# A nanobody against Vibrio RaiA

A glutamine on an exposed strand stood out at this site, where side chains from two loops of the starting nanobody converged on it. It belonged to the target, the ribosome-associated translation inhibitor RaiA from Vibrio. All structures and effects described here are unverified model predictions, not measurements.

Target sequence: MKVNITGKNIEITSAIREHIESKFKKLEKWQVDIIKCQTNFSEEPNKQKKFEAVITVPKGQLVASAIHEDLYTAVNEVEQKIERQLNKLRHKPEARRAEKPELEEELD

Starting nanobody: QVQLQESGGGTVQPGGSLKLSCSAAPERLSSFNAVGWFRQAPGQEREFVAGIISLFSSTYYADSVKGRFTISRDNAMNAVYLQMNSVKAEDTAVYYCAAVRSEGFKWDPDEFDYWGQGTQVTVSS

Residues are numbered sequentially along each chain, not by an antibody scheme. The nanobody's CDR2 lay across the target's sheet, while CDR3 followed the strand bearing that glutamine, Gln61, and reached a neighbouring helix. Each mutant was built on, and compared with, the best design so far, called the template.

## I53V/S102E/E111D

This mutant was predicted to bind better and became the template. In CDR2, the smaller Val53 still packed against the target's Gln61. In CDR3, Asp111 preserved the salt bridge to the target's Lys92, while Glu102 found no lasting partner where serine had grazed Gln85. These contacts did not explain the gain, and no substitution could be credited alone.

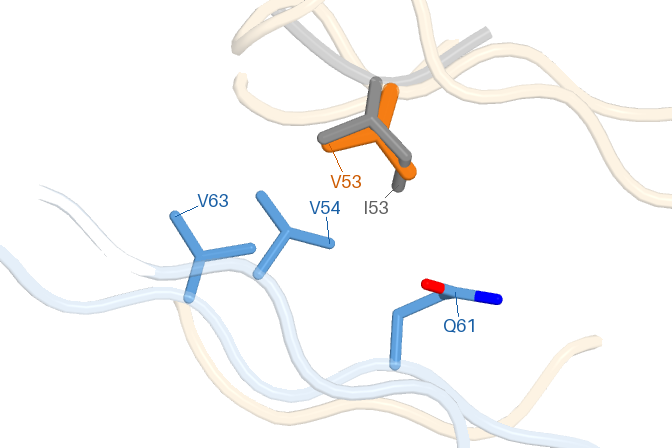
I53V near the target's Val54, Gln61 and Val63, with the old side chain gray, the new one orange and target residues blue. The close-ups each come from a single predicted structure, whose polar contacts are dashed; the text follows the consensus of the predictions, so the two can differ.

## W107L

W107L was predicted to weaken binding greatly. Trp107 in CDR3 had rested on the target's Gly60 and Gln61, with a backbone hydrogen bond to Lys59. With leucine, no reliable pose emerged, suggesting that this template depended on the broad indole ring.

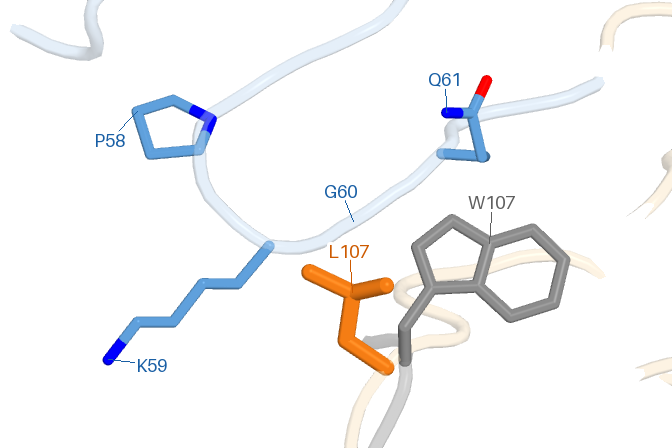
W107L, laid onto the template's pose, beside the target's Lys59, Gly60 and Gln61.

## F105R

The F105R mutant was a far poorer predicted binder. Phe105 in CDR3 had packed on the target's Gln61 and paired with its backbone, whereas the mutant could not be placed confidently. A flexible cation was probably a poor replacement for a ring near the target's lysines.

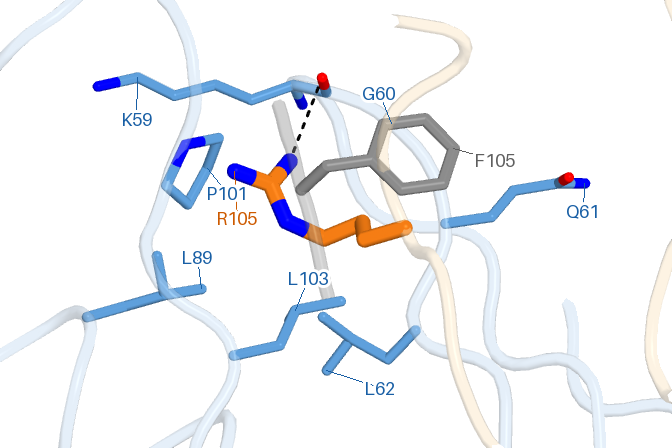
F105R among the target's Lys59, Gln61, Leu62 and Leu89.

## E103S

Serine at CDR3 position 103 was predicted to be deleterious. Like glutamate, it packed on the target's Val63 and hydrogen-bonded to its backbone. The binder's Phe56 lost contact with the target's Ala53, but the cause of the decline remained unclear.

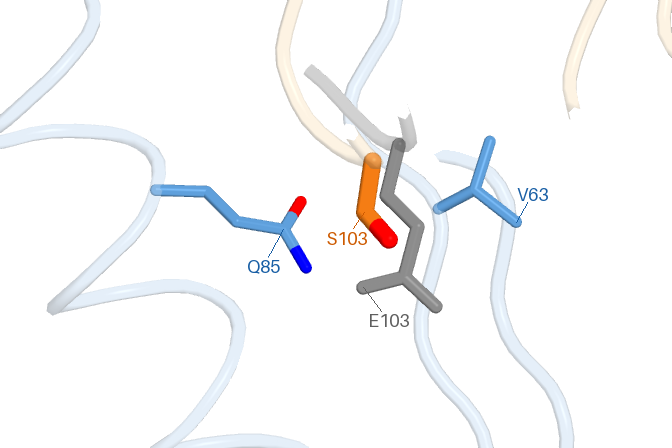
E103S beside the target's Val63 and Gln85.

## K106I

K106I was predicted to strengthen binding greatly and was carried forward. Lys106 in CDR3 had leaned on the target's helical Leu89. In a shifted pose, Ile106 paired with the backbone of the target's Gln61 and packed on Gln61 and Val63. The binder's Asn33 and Val53 also reached that valine, while Leu55 left it for Gln38. Isoleucine is β-branched and favors extended backbones, which plausibly suited pairing with a strand.

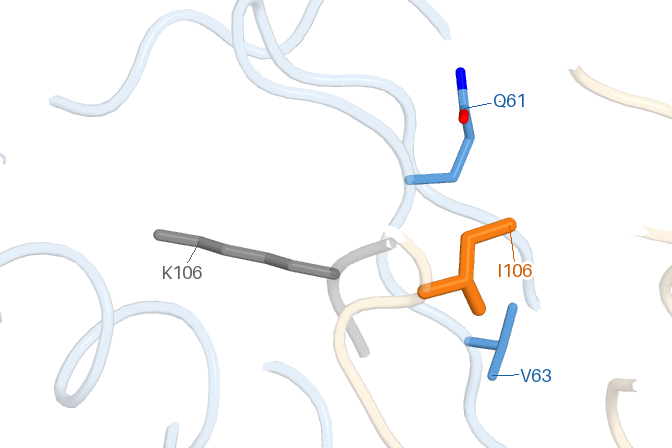
K106I at the target's Gln61 and Val63, with the old binder laid onto the new pose.

## E102F

E102F was predicted to be roughly neutral and was not adopted. Glu102 now formed a backbone hydrogen bond with the target's Ser65 and a salt bridge with Lys81. Phenylalanine kept only the backbone bond, so the ion pair seemed dispensable, although new packing of the binder's Val53 on the target's Val54 may have compensated.

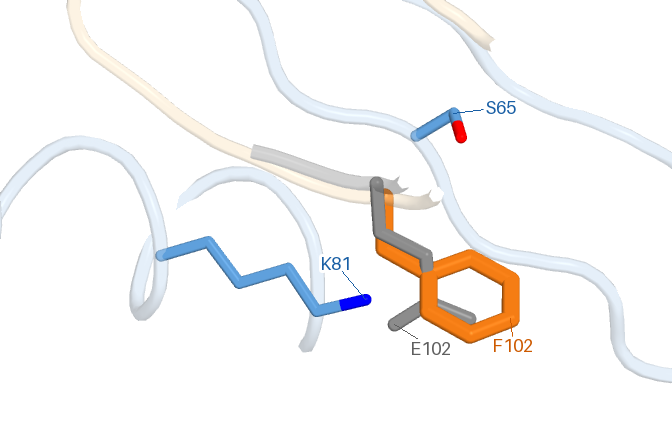
E102F near the target's Ser65 and Lys81.

## W107L

On the Ile106 template, W107L was predicted to destabilize the complex. Tryptophan had packed on the target's Gly60 and hydrogen-bonded to Gln61. Leucine touched Lys59 and Gly60, but its side chain had no hydrogen-bond donor. The binder's Tyr60 also left the target's Gln61 for that loop, so weaker engagement of the glutamine may have been the cost.

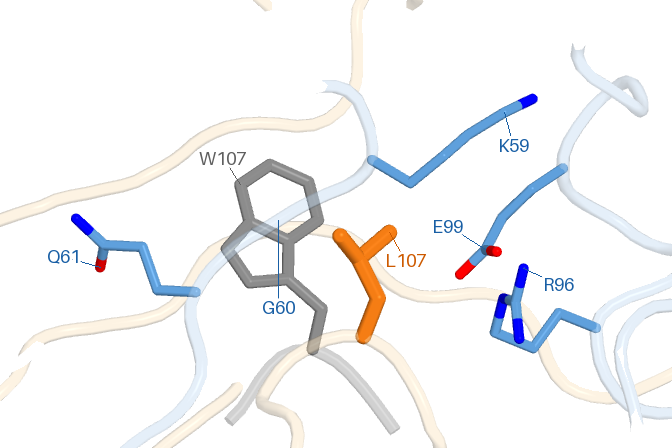
W107L beside the target's Lys59, Gly60 and Gln61.

## L55D/I106M

This pair was predicted to bind far worse. Leu55 in CDR2 had covered the target's sheet at Gln38, Thr39, Asn40, Ala53 and Val54, whereas Asp55 only brushed Lys50 and Ser65 in a shifted pose. Met106 packed on the target's Gln61 and Leu62 but lacked isoleucine's backbone bond. Either loss could have been responsible.

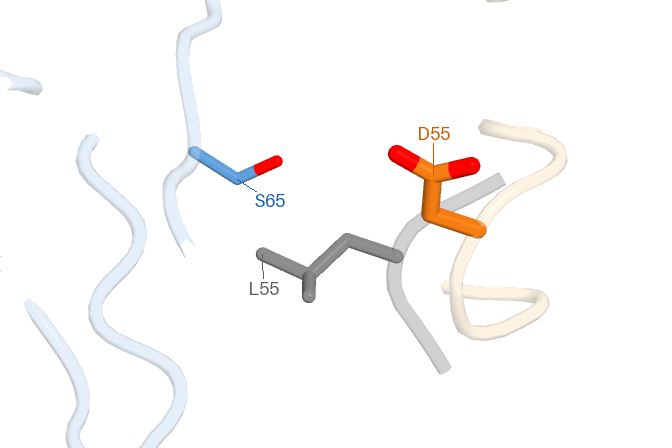
L55D near the target's Ser65, with the old binder laid onto the new pose.

## S58P/F105Y

Together these substitutions were predicted to stabilize the complex, giving a new template. Pro58 in CDR2 packed on the target's Val54 and Gln61, where serine had made no stable contact. Tyr105 retained phenylalanine's packing on the target's Lys59, Gly60, Leu62 and Leu89, gave up contact with Gln61, and hydrogen-bonded to the Lys59 backbone. Both additions were plausible contributors, but neither was tested alone.

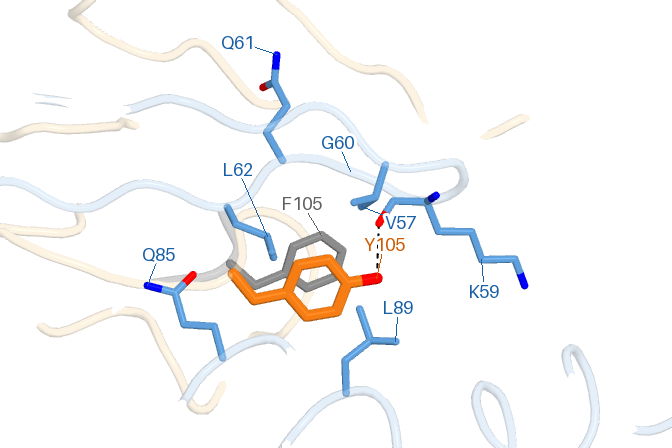
F105Y among the target's Lys59, Gly60, Leu62 and Leu89.

## L55Y/G104T

A much poorer predicted binder resulted from L55Y/G104T. The binder's Leu55 had lain against the target's sheet, and Gly104 in CDR3 had paired with the backbone of the target's Val63. No dependable pose was found, perhaps because added bulk crowded one or both positions.

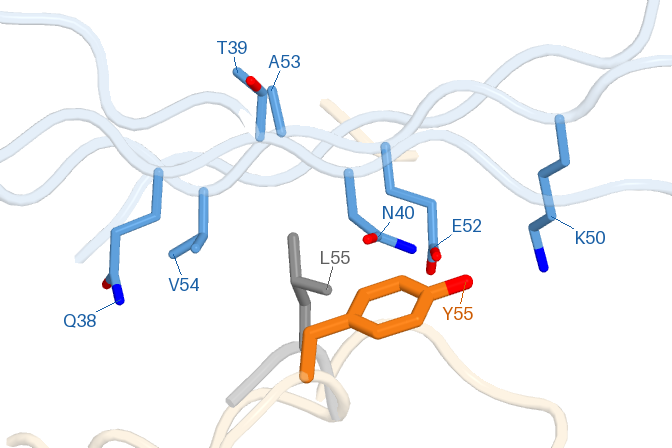
L55Y, laid onto the template's pose, over the target's Asn40, Glu52 and Val54.

## W107L

With Pro58 and Tyr105 in place, W107L was predicted to be beneficial and was retained. Tryptophan now touched only the target's Lys59, and leucine did the same. The binder gained contacts from Thr59 to the target's Gln61, Ile106 to Gly60 and Asn33 to Val63, while losing others, including Glu103's salt bridge to Lys81.

Unlike in the earlier templates, the indole was no longer engaging the glutamine, which may have made it expendable. The same substitution could thus change sign with its surroundings.

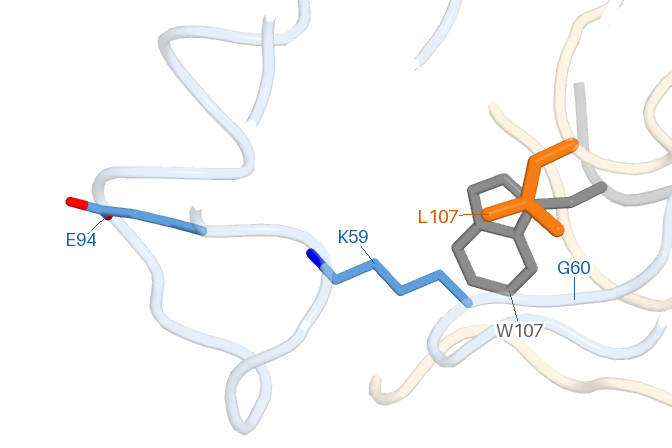
W107L beside the target's Lys59 and Gly60.

## P58K/Y60T/Y105I

This combination was predicted to weaken binding severely. The binder's Lys58 hydrogen-bonded to the target's Gln38 but brought positive charge near Lys36. Thr60 traded tyrosine's packing on the target's Lys59 and Gly60 for a hydrogen bond to Gln61. Ile105 still packed against the target's Leu62 and Leu89 but lost tyrosine's hydrogen bonds. Repulsion and the loss of two rings could each have contributed.

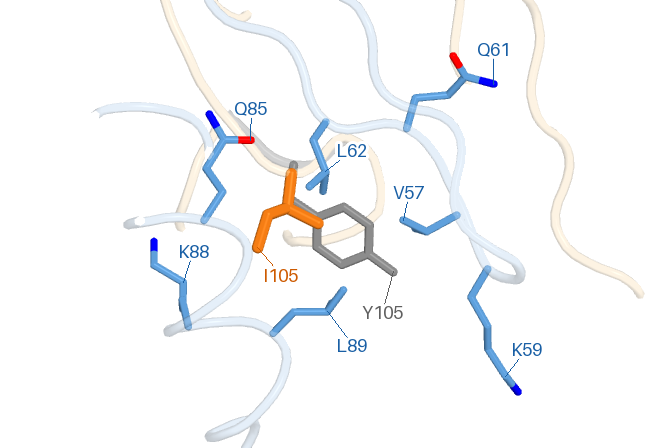
Y105I among the target's Leu62, Gln85, Lys88 and Leu89.

## F56Y/G104P

F56Y/G104P was predicted to be strongly deleterious, and no trustworthy pose emerged. Phe56 in CDR2 had packed on the target's Gln38, and Gly104 had paired with Val63. Proline lacks an amide hydrogen and restricts the backbone, making it the likelier culprit, though the two effects were not separated.

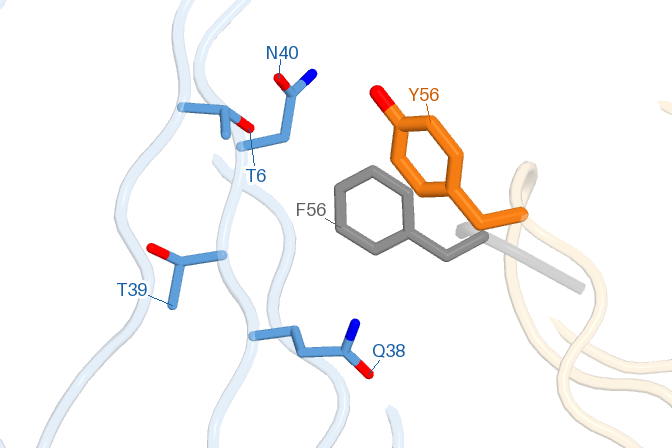
F56Y, laid onto the template's pose, near the target's Thr6, Gln38 and Asn40.

## V100L

V100L left predicted binding essentially unchanged, and the template stood. Leucine in CDR3 packed on the target's Val63, which valine had scarcely reached, but the binder's Asn33 lost its own contact there. One contact seemed simply to replace another.

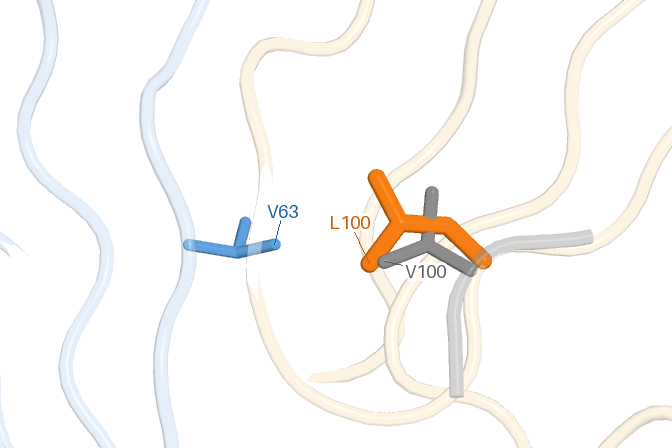
V100L next to the target's Val63.

## I106Y

Tyrosine at position 106 was predicted to destabilize the complex markedly. It packed on and hydrogen-bonded to the target's Gln61, but lost isoleucine's backbone pairing and its contact with Gly60. The binder's Asp108 also lost a salt bridge to the target's Lys88. The ring apparently fitted this strand less well than a compact, branched side chain.

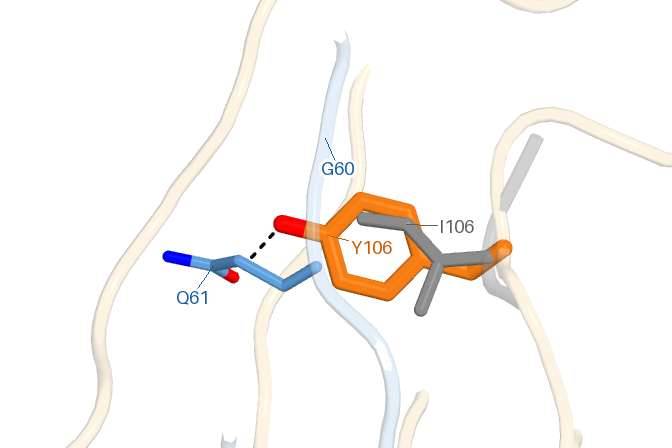
I106Y beside the target's Gly60 and Gln61.

## G104S

The G104S mutant was predicted to bind far worse. Serine kept the backbone bond to the target's Val63, yet the pose shifted, and the binder's Val53 and Thr59 lost hold of the target's Gln61. Even a small side chain seemed disruptive here, consistent with the threonine and proline mutants.

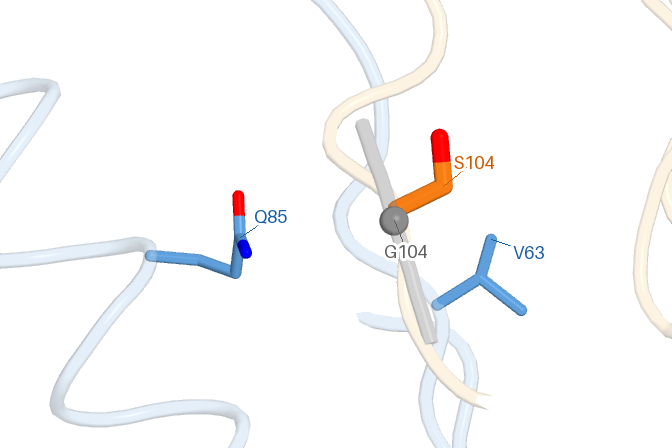
G104S near the target's Val63 and Gln85.

## L55I/T59N/G104P

These three substitutions gave a far poorer predicted binder with no confident placement. In the template, Leu55 had covered the target's sheet, Thr59 had hydrogen-bonded to Gln61, and Gly104 had paired with Val63. Losing the glycine may have sufficed, so little could be concluded about the two CDR2 substitutions.

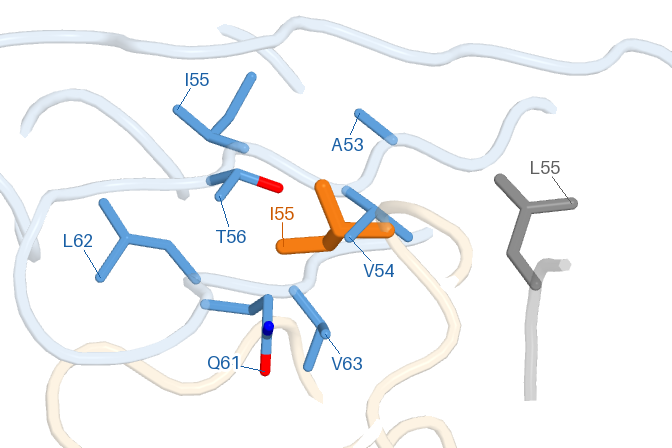
L55I, laid onto the template's pose, near the target's Ala53, Val54 and Val63.

## N33D

N33D, in CDR1, was predicted to be about neutral and was not kept. Aspartate preserved asparagine's packing on the target's Val63 and hydrogen bond to Ser65, adding another to that serine's backbone. Its proximity to the target's negatively charged Glu52 may have cancelled the benefit.

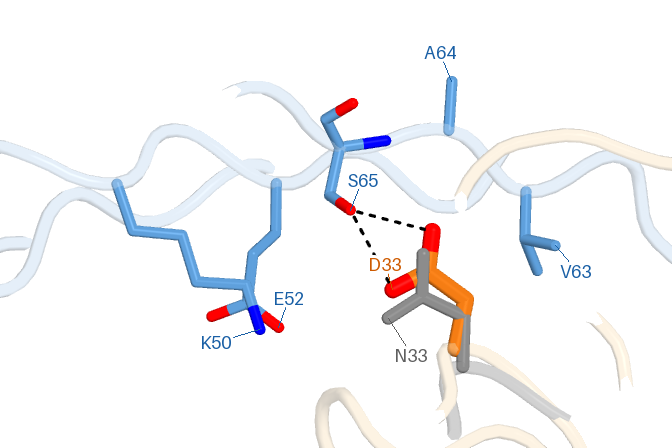
N33D among the target's Glu52, Val63 and Ser65.

## The resulting design

The best design carried I53V/S58P/S102E/F105Y/K106I/W107L/E111D. It was predicted to bind far better than the starting nanobody, with a confidently modelled interface.

Final sequence: QVQLQESGGGTVQPGGSLKLSCSAAPERLSSFNAVGWFRQAPGQEREFVAGIVSLFSPTYYADSVKGRFTISRDNAMNAVYLQMNSVKAEDTAVYYCAAVREEGYILDPDDFDYWGQGTQVTVSS

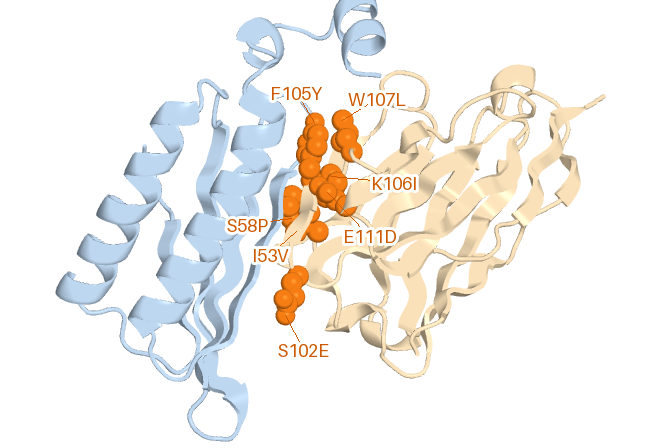
The final complex, with the target pale blue, the binder pale orange and side chains differing from the start as orange spheres.

## What RaiA wanted from a binder

The predictions favored a CDR3 running along the target's strand, with the backbones of binder residues 102, 104 and 106 bonded to Ser65, Val63 and Gln61. They called for glycine at 104, a compact β-branched residue such as isoleucine at 106, and an aromatic ring at 105 against the target's Leu62 and Leu89. Leucine was preferred at 107 only once Pro58 and Tyr105 were present.

In CDR2, the favored design laid nonpolar Val53, Leu55, Phe56 and Pro58 on the sheet, although none was tested alone. Acidic binder residues 102, 103, 108 and 111 faced the helix's Lys81, Arg84 and Lys88, but the charge at 102 appeared optional.

The predictions argued against any side chain at 104, arginine at 105, tyrosine at 106 and serine at 103. More tentatively, they disfavored charged residues at 55 and 58.